The starting design is a 70-residue minibinder whose three helices sit against a helix and the neighbouring loops of its target, the putative transcriptional regulatory protein pdtaR from Palleronia abyssalis.

Target sequence: MQGKRILLVEDDTLIAMDIAMSLQDQGYTVSGPVRNEAEAFDLLTRETPDIAILDVHLGRDTDSFGIAKELRHRNIPLFFLTGYSEATIDVPDTLVGTTRLGKPVATKHLLRTIEAELAD

Starting binder sequence: SRARLAISILRRYGEKNPELQRKAKELFEKAKRAFERYLASRSPEDRAAFKKAKDELIDFLEDYEKEQNQ

A model of the two together, with the target as the first chain:
């Protein structure tokens, strides 16, 4: 699992840096982190991540579902991070079955989820 | 995590406190520059510098909240 490239999509930059440091401590390479769809699509023109971690919400009225659909089209594994109150959030039909982790997520649980998704 | 709590402090108090916003932004930009150096070098020294800059921001916000609750 070391050397794998992770795309992290999170609009809160301090949170994103904290997650990215934890992932790099475990030997992963973090692409981005990026904050929105435009940045994510720009990065995808230059890199192909091995897996993506997407916060469901990217601001007040924006979600990450457009990014998720593009990643699925490219056959890149992904999972969502959801807010505490978003455990039952309605995802588009094409994204049903995508793994979702509730925030706050323990580092151990995050790493196990990455490993599980990459093994598929 | 301490980072999540620190962000909530800034969100809660920042809109009505320009000095808090200015100082928090200063410390945030310092941490971001240190983070970018660490990403490029991957050196233990740059990792430690990033962690120190991040902790300085978090400590500032936590100390601010404690002063507000006195």
């Amino acid at each position: 699992m070391q050397g794998k490239r992770i795309l992290l999509v999170e609009d809160d930059t301090l949170i994103a840096m904290d997650i990215a440091m934890s992932l790099q401590d475990q030997g992963y390479t973090v692409s981005g982190p990026v904050r929105n769809e435009a940045e994510a699509f720009d990065l995808l023109t230059r890199e192909t991540p091995d897996i993506a971690i997407l916060d469901v919400h990217l601001g007040r009225d924006t979600d990450s579902f457009g990014i998720a659909k593009e990643l699925r089209h490219r056959n890149i594994p992904l999972f969502f991070l959801t807010g505490y109150s978003e455990a039952t959030i309605d995802v588009p039909d094409t994204l049903v079955g995508t793994t979702r982790l509730g925030k706050p997520v323990a580092t151990k649980h995050l790493l196990r989820t990455i490993e599980a998704e990459l093994a598929d | 995590s301490r980072a999540r709590l620190a962000i909530s402090i800034l969100r809660r108090y920042g809109e009505k406190n320009p000095e808090l916003q200015r100082k928090a932004k200063e410390l945030f930009e310092k941490a971001k520059r240190a983070f970018e150096r660490y990403l490029a070098s991957r050196s233990p020294e740059d990792r430690a510098a990033f962690k120190k800059a991040k902790d300085e921001l978090i400590d500032f916000l936590e100390d601010y909240e404690k002063e507000q609750n006195q």

The middle of the interface is hydrophobic. The binder's Ile7, Phe28 and Leu57 gather around target Leu14, while its Phe35 and Phe50 both rest on target Met17. Polar contacts run alongside: binder Lys54 and Arg47 form salt bridges with target Asp18 and Asp25, respectively, and binder Arg42 donates a hydrogen bond to target Gln24.

All structures and binding outcomes described here are computed rather than measured at the bench. Each step alters the template, meaning the best design so far, and is compared with it.

Step 1 makes the changes Y38H/R42G, and predicted affinity falls below that of the template. Both original residues engage target Gln24, Tyr38 by packing from helix 2 and Arg42 by hydrogen bonding from the following loop. Histidine offers a smaller ring and glycine no side chain, but the variant cannot be placed reliably on the target, and the two effects cannot be separated.

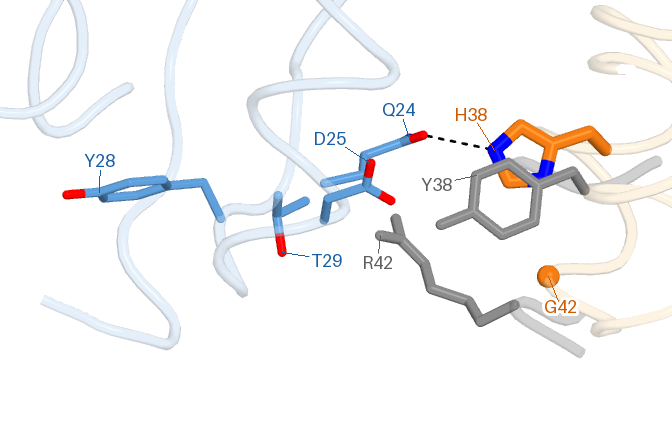
Y38H/R42G near target Gln24, Asp25, Tyr28 and Thr29, with old side chains in gray, new ones in orange and target residues in blue. Each close-up shows one of several predicted models, with close polar atoms joined by dashes; only those that persist from model to model count as bonds in the text.

In step 2, A3D/F50M produces weaker predicted binding. Binder Ala3 grazes target Leu14 and Asp18, and Phe50, in helix 3, lies against target Met17 and Met21. The variant has no dependable pose. An aspartate might be repelled by Asp18, or a flexible methionine might replace the ring poorly.

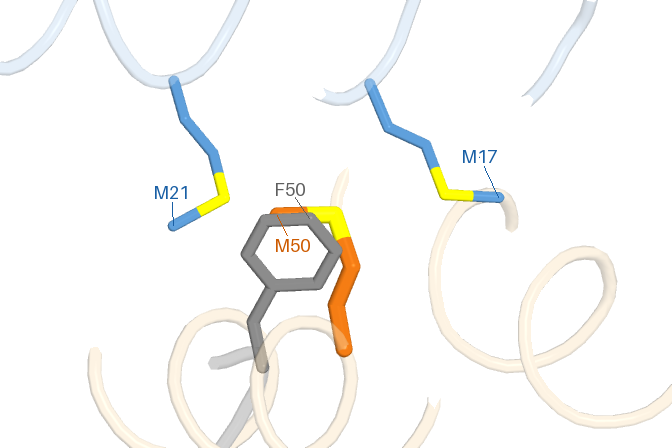
F50M beside target Met17 and Met21.

Step 3, F35Y, renders the binder less potent in the prediction. From helix 2, Phe35 covers a nonpolar patch made of target Met17, Ala20 and Pro33. Tyrosine adds only a hydroxyl, which may be costly to bury there, although the modelled complex is too uncertain to show this.

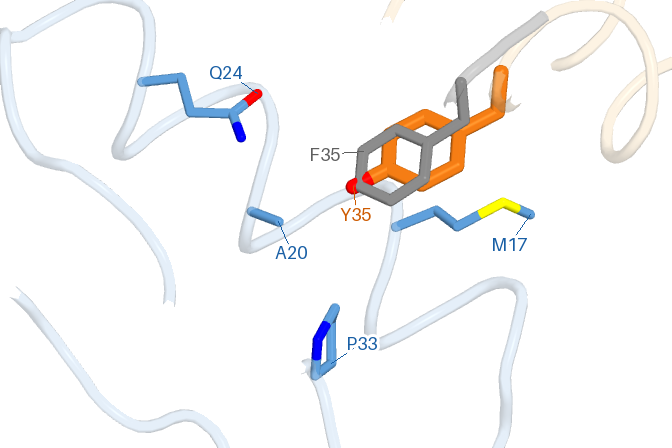
F35Y among target Met17, Ala20, Gln24 and Pro33.

Step 4 builds the K32E variant, which is predicted to be neither stronger nor weaker. Lys32, in helix 2, only brushes target Met17, and glutamate brushes both Thr13 and Met17. Binder Arg4 also gains packing on target Ile15. So marginal a position seems indifferent to charge, and the template stays as it is.

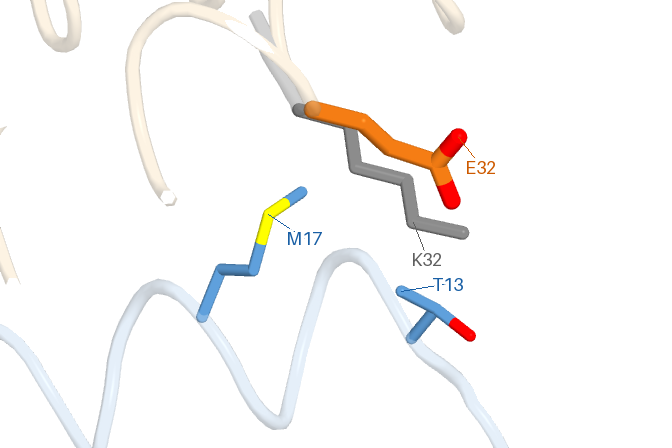
K32E next to target Thr13 and Met17.

With R11E/F28Y, in step 5, the binder is expected to grip the target less well. Arg11 just reaches target Asp12, while Phe28 packs against target Thr13, Leu14 and Met17. An acid near Asp12 or a hydroxyl in the hydrophobic centre could each be unfavorable, but no trustworthy pose emerges to distinguish them.

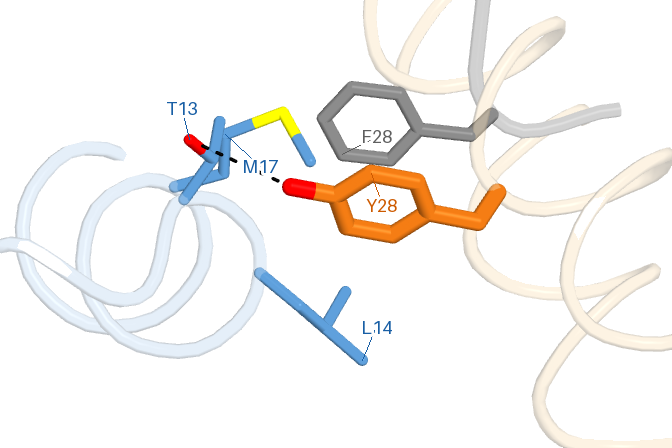
F28Y with target Thr13, Leu14 and Met17.

Step 6 introduces I7L, and computed affinity is retained. Ile7, in helix 1, touches target Asp12, Leu14 and Ile15, whereas leucine keeps only Leu14. Binder Arg4 also comes close to the like charge of target Lys103. These contacts suggest a loss and so do not explain the tie. The template keeps Ile7.

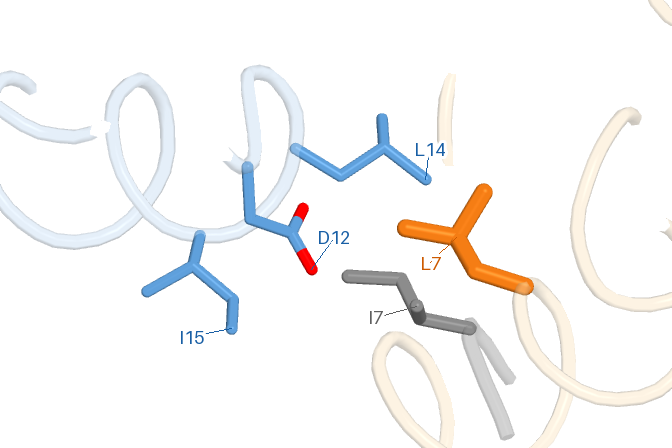
I7L facing target Asp12, Leu14 and Ile15.

What R42K produces in step 7 is essentially unaltered predicted binding. Lysine keeps the positive charge but gives up the hydrogen bond to target Gln24, merely skimming that residue and Thr29. The bond therefore appears dispensable. The change is not carried forward.

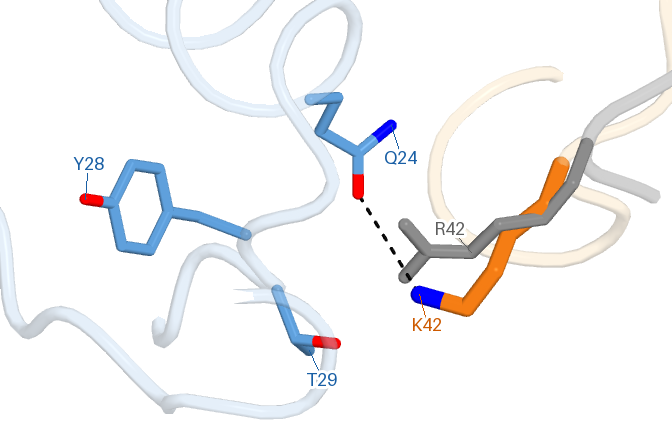
R42K near target Gln24, Tyr28 and Thr29.

In step 8, K32L/R42L makes the modelled binder less potent. Leucines replace two charged residues, one lightly touching target Met17 and the other bonded to target Gln24. The variant's placement is uncertain, and this pair alone cannot tell us which change matters.

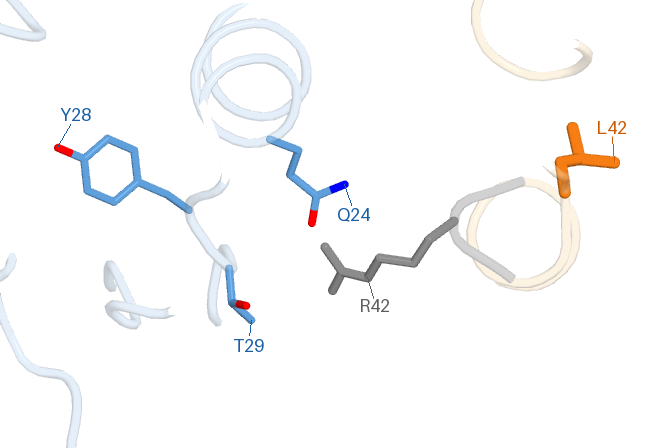
R42L near target Gln24, Tyr28 and Thr29, with the variant laid onto the earlier design's pose.

Step 9 builds R42L alone from the template, and it is the weaker binder by prediction, again without a reliable pose. This change is thus enough to cause a loss without K32L. Since lysine forfeits the Gln24 hydrogen bond at no evident cost, the likelier problem is a hydrophobic side chain in a loop position that prefers a polar one.

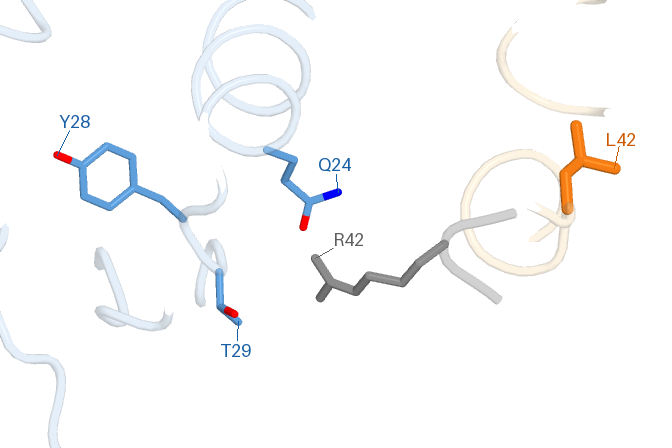
R42L superimposed on the earlier design's pose, beside target Gln24, Tyr28 and Thr29.

With R47E, in step 10, the predicted grip on the target worsens. Arg47, in helix 3, forms a salt bridge with target Asp25. The new contacts cannot be read with confidence, but replacing an attractive pair with two acids is a plausible cause.

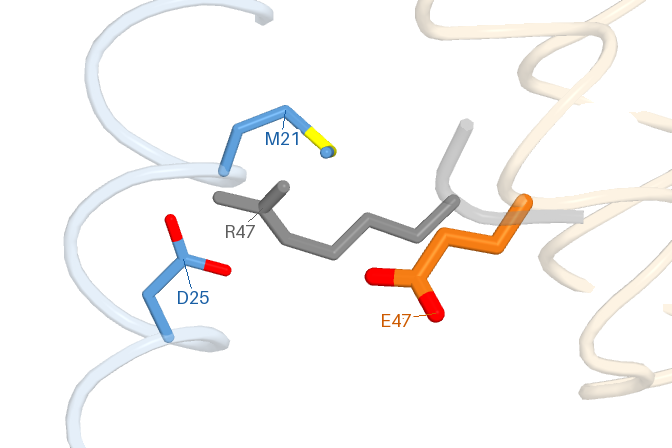
R47E opposite target Met21 and Asp25.

Step 11 makes the change R11I, and computed affinity is diminished. Arg11, in helix 1, has only a glancing contact with target Asp12, which hardly explains the result, and the variant finds no well-defined pose. Arginine may contribute a longer-range attraction to the acid, or may simply suit this edge position better than a hydrophobic residue.

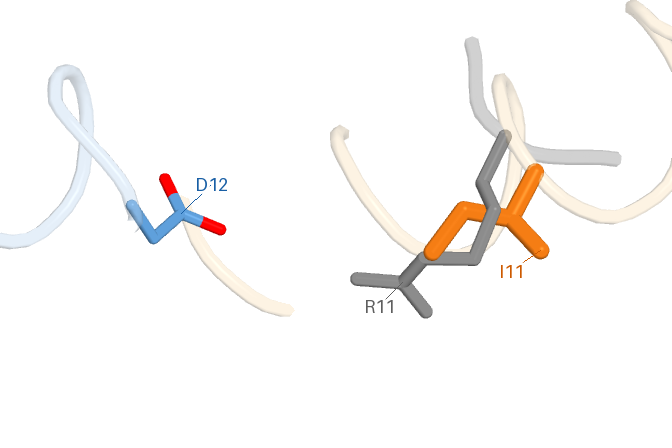
R11I near target Asp12.

In step 12, L39F/R47E yields weaker predicted binding. Binder Leu39 scarcely meets target Gln24 and Gly32, and where a phenylalanine would sit is unresolved. Removing the arginine partner of target Asp25 is already unfavorable by itself, so little can be concluded about L39F.

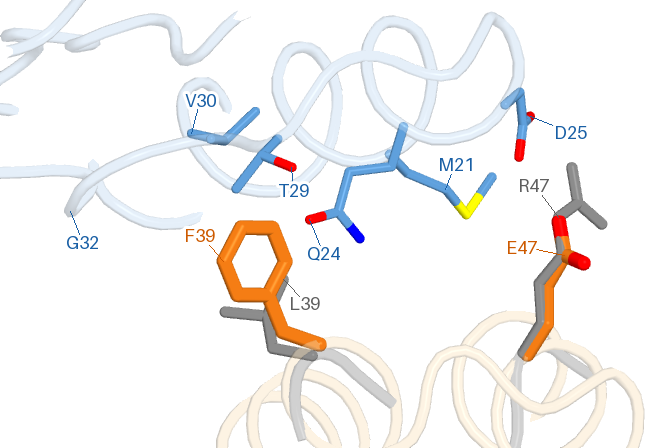
L39F/R47E laid onto the earlier design's pose, with target Met21, Gln24, Asp25, Thr29, Val30 and Gly32.

Step 13, R4Y, renders the binder more potent in the prediction. Arg4, in helix 1, packs only against target Pro104, while tyrosine contacts Ile15, Lys103 and Pro104. Binder Ser1 also gains a hydrogen bond to target Asp18. The ring probably helps by spanning the target's helix and loop without bringing a positive charge near Lys103. This variant becomes the template.

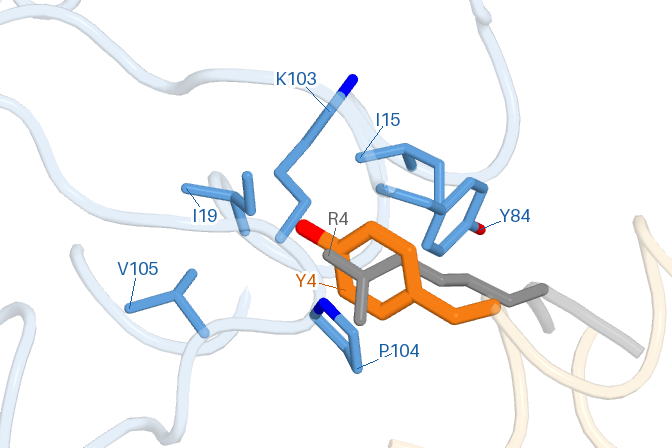
R4Y among target Ile15, Ile19, Tyr84, Lys103, Pro104 and Val105.

Step 14 builds K32E into the new template, and the result is predicted to bind about equally well. Lysine here rests on target Met17, whereas glutamate rests on Thr13, and binder Lys51 picks up target Met21. The exchange appears to be an even one, and the template keeps Lys32.

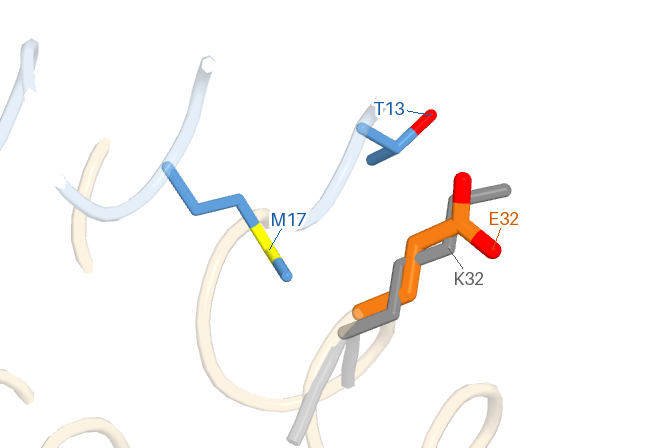
K32E alongside target Thr13 and Met17.

With R42E, in step 15, the binder's modelled grip is about the same. The hydrogen bond to target Gln24 disappears and glutamate makes no lasting contact, while binder Lys51 again meets target Met21. Lysine and glutamate are both tolerated where leucine is not, which points to polarity more than a particular charge, though the templates differ. Arg42 is kept.

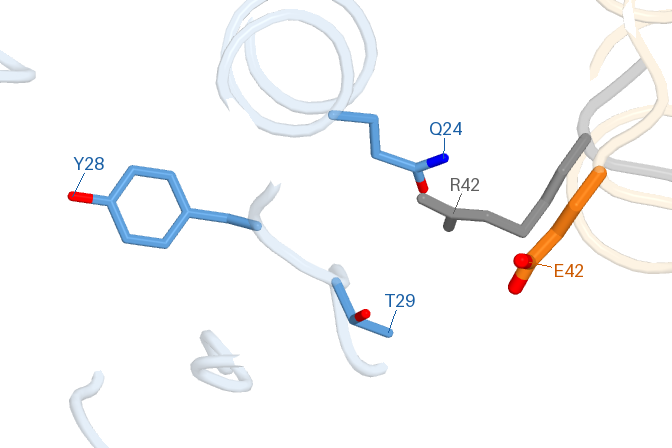
R42E near target Gln24, Tyr28 and Thr29.

What F28L produces in step 16 is far tighter predicted binding. In the template, Phe28 lies against target Thr13 and Met17, while leucine lies against Thr13 and Leu14. Helix 3 gains packing too, with Lys51 on target Met21 and Lys54 on target Asp18. A smaller side chain that is still hydrophobic may let the whole bundle settle more closely. F28L joins R4Y in the template.

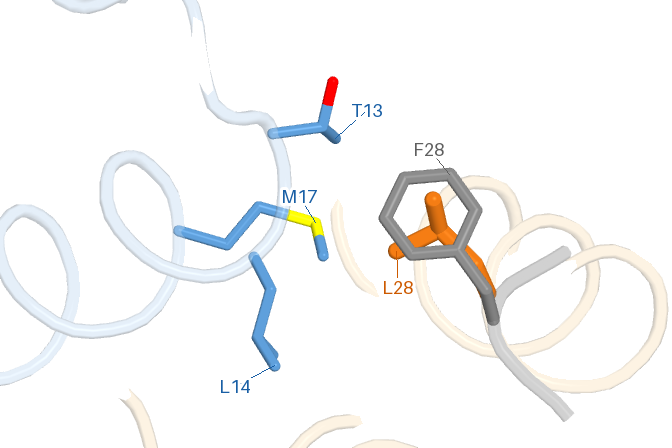
F28L against target Thr13, Leu14 and Met17.

In step 17, A3G leaves the binder much less potent by computation. Ala3 now packs against target Leu14 and Asp18, but glycine hardly reaches Leu14. Binder Lys51 loses its contact with target Met21, and a new hydrogen bond from binder Tyr38 to target Asp25 does not compensate. The alanine methyl probably fills a small space at the interface, and glycine may also loosen helix 1.

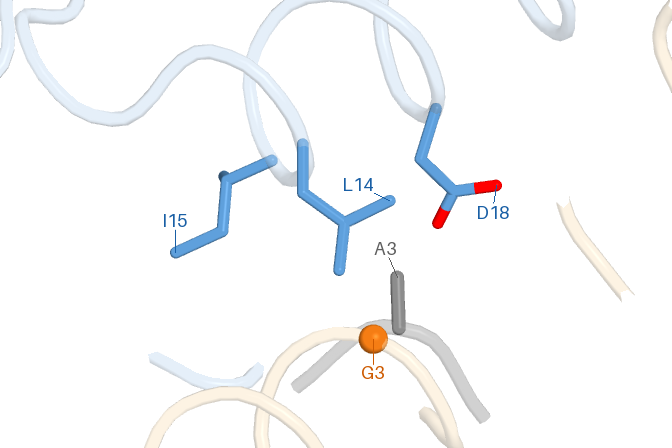
A3G beside target Leu14, Ile15 and Asp18.

Step 18 builds the I7V/K32E variant, which is predicted to be the stronger binder. Position 7 still touches target Asp12, Leu14 and Ile15, and position 32 still touches target Thr13 and Met17, so the contacts do not account for the gain. The earlier ties with K32E hint that the smaller valine matters, but neither change is tested alone on this template. Both are carried forward.

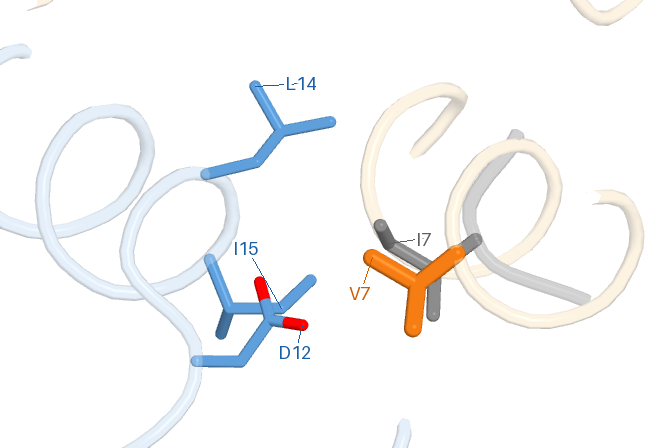
I7V facing target Asp12, Leu14 and Ile15.

With A3V, in step 19, the binder is expected to hold the target about as well as before. Valine keeps the contacts with target Leu14 and Asp18 and adds Ile15. Binder Arg11 gains a salt bridge to target Asp12, and Tyr38 packs against target Met21 and Gln24, while binder Arg47 loses its packing on Met21. There seems to be room for valine but no net benefit, so Ala3 stays.

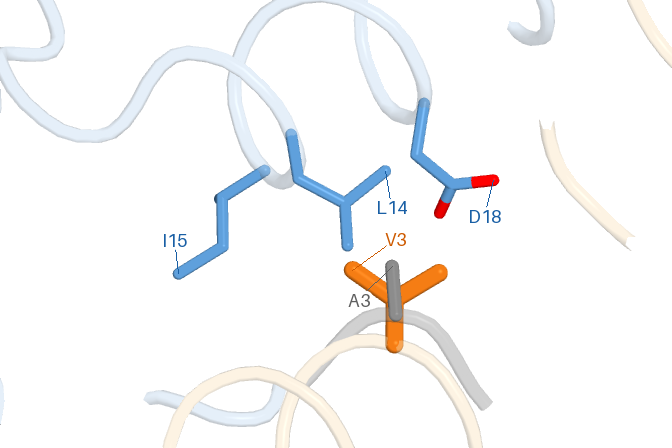
A3V beside target Leu14, Ile15 and Asp18.

The best design overall is the template from step 18. It carries R4Y/I7V/F28L/K32E, has a confidently modelled interface, and is predicted to bind far better than the starting design.

Final binder sequence: SRAYLAVSILRRYGEKNPELQRKAKELLEKAERAFERYLASRSPEDRAAFKKAKDELIDFLEDYEKEQNQ

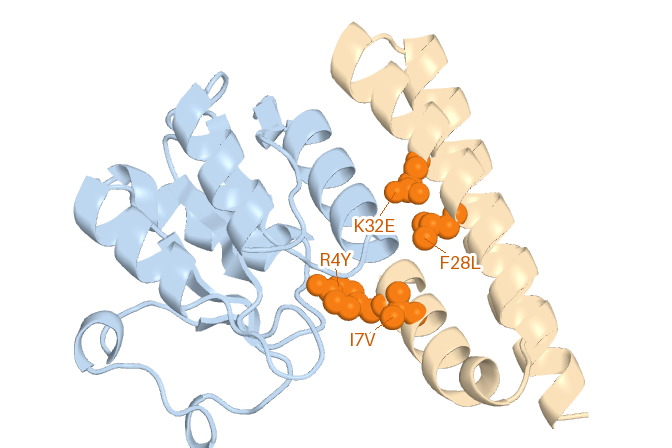
The whole final complex, with the target in pale blue, the binder in pale orange and the side chains that differ from the start as orange spheres.

The predictions favor a binder that covers the target's Leu14, Ile15, Met17 and Met21 with hydrophobic side chains of suitable size. Around Leu14, this means compact aliphatic residues: alanine or valine at binder position 3, valine at 7 (favored in company with Glu32), and leucine at 28, supported by Leu57. Aromatic rings belong to either side, with Tyr4 reaching target Ile15, Lys103 and Pro104, and Phe35 and Phe50 covering the region around target Met17.

Along the polar border, the favored design meets the target's acids with Arg47 at Asp25 and with Lys54 and Ser1 at Asp18, and it keeps Arg11. Binder positions 32 and 42 tolerate either charge. The predictions argue against glycine at 3, isoleucine at 11, a hydroxyl on the ring at 35, leucine at 42 and an acid at 47.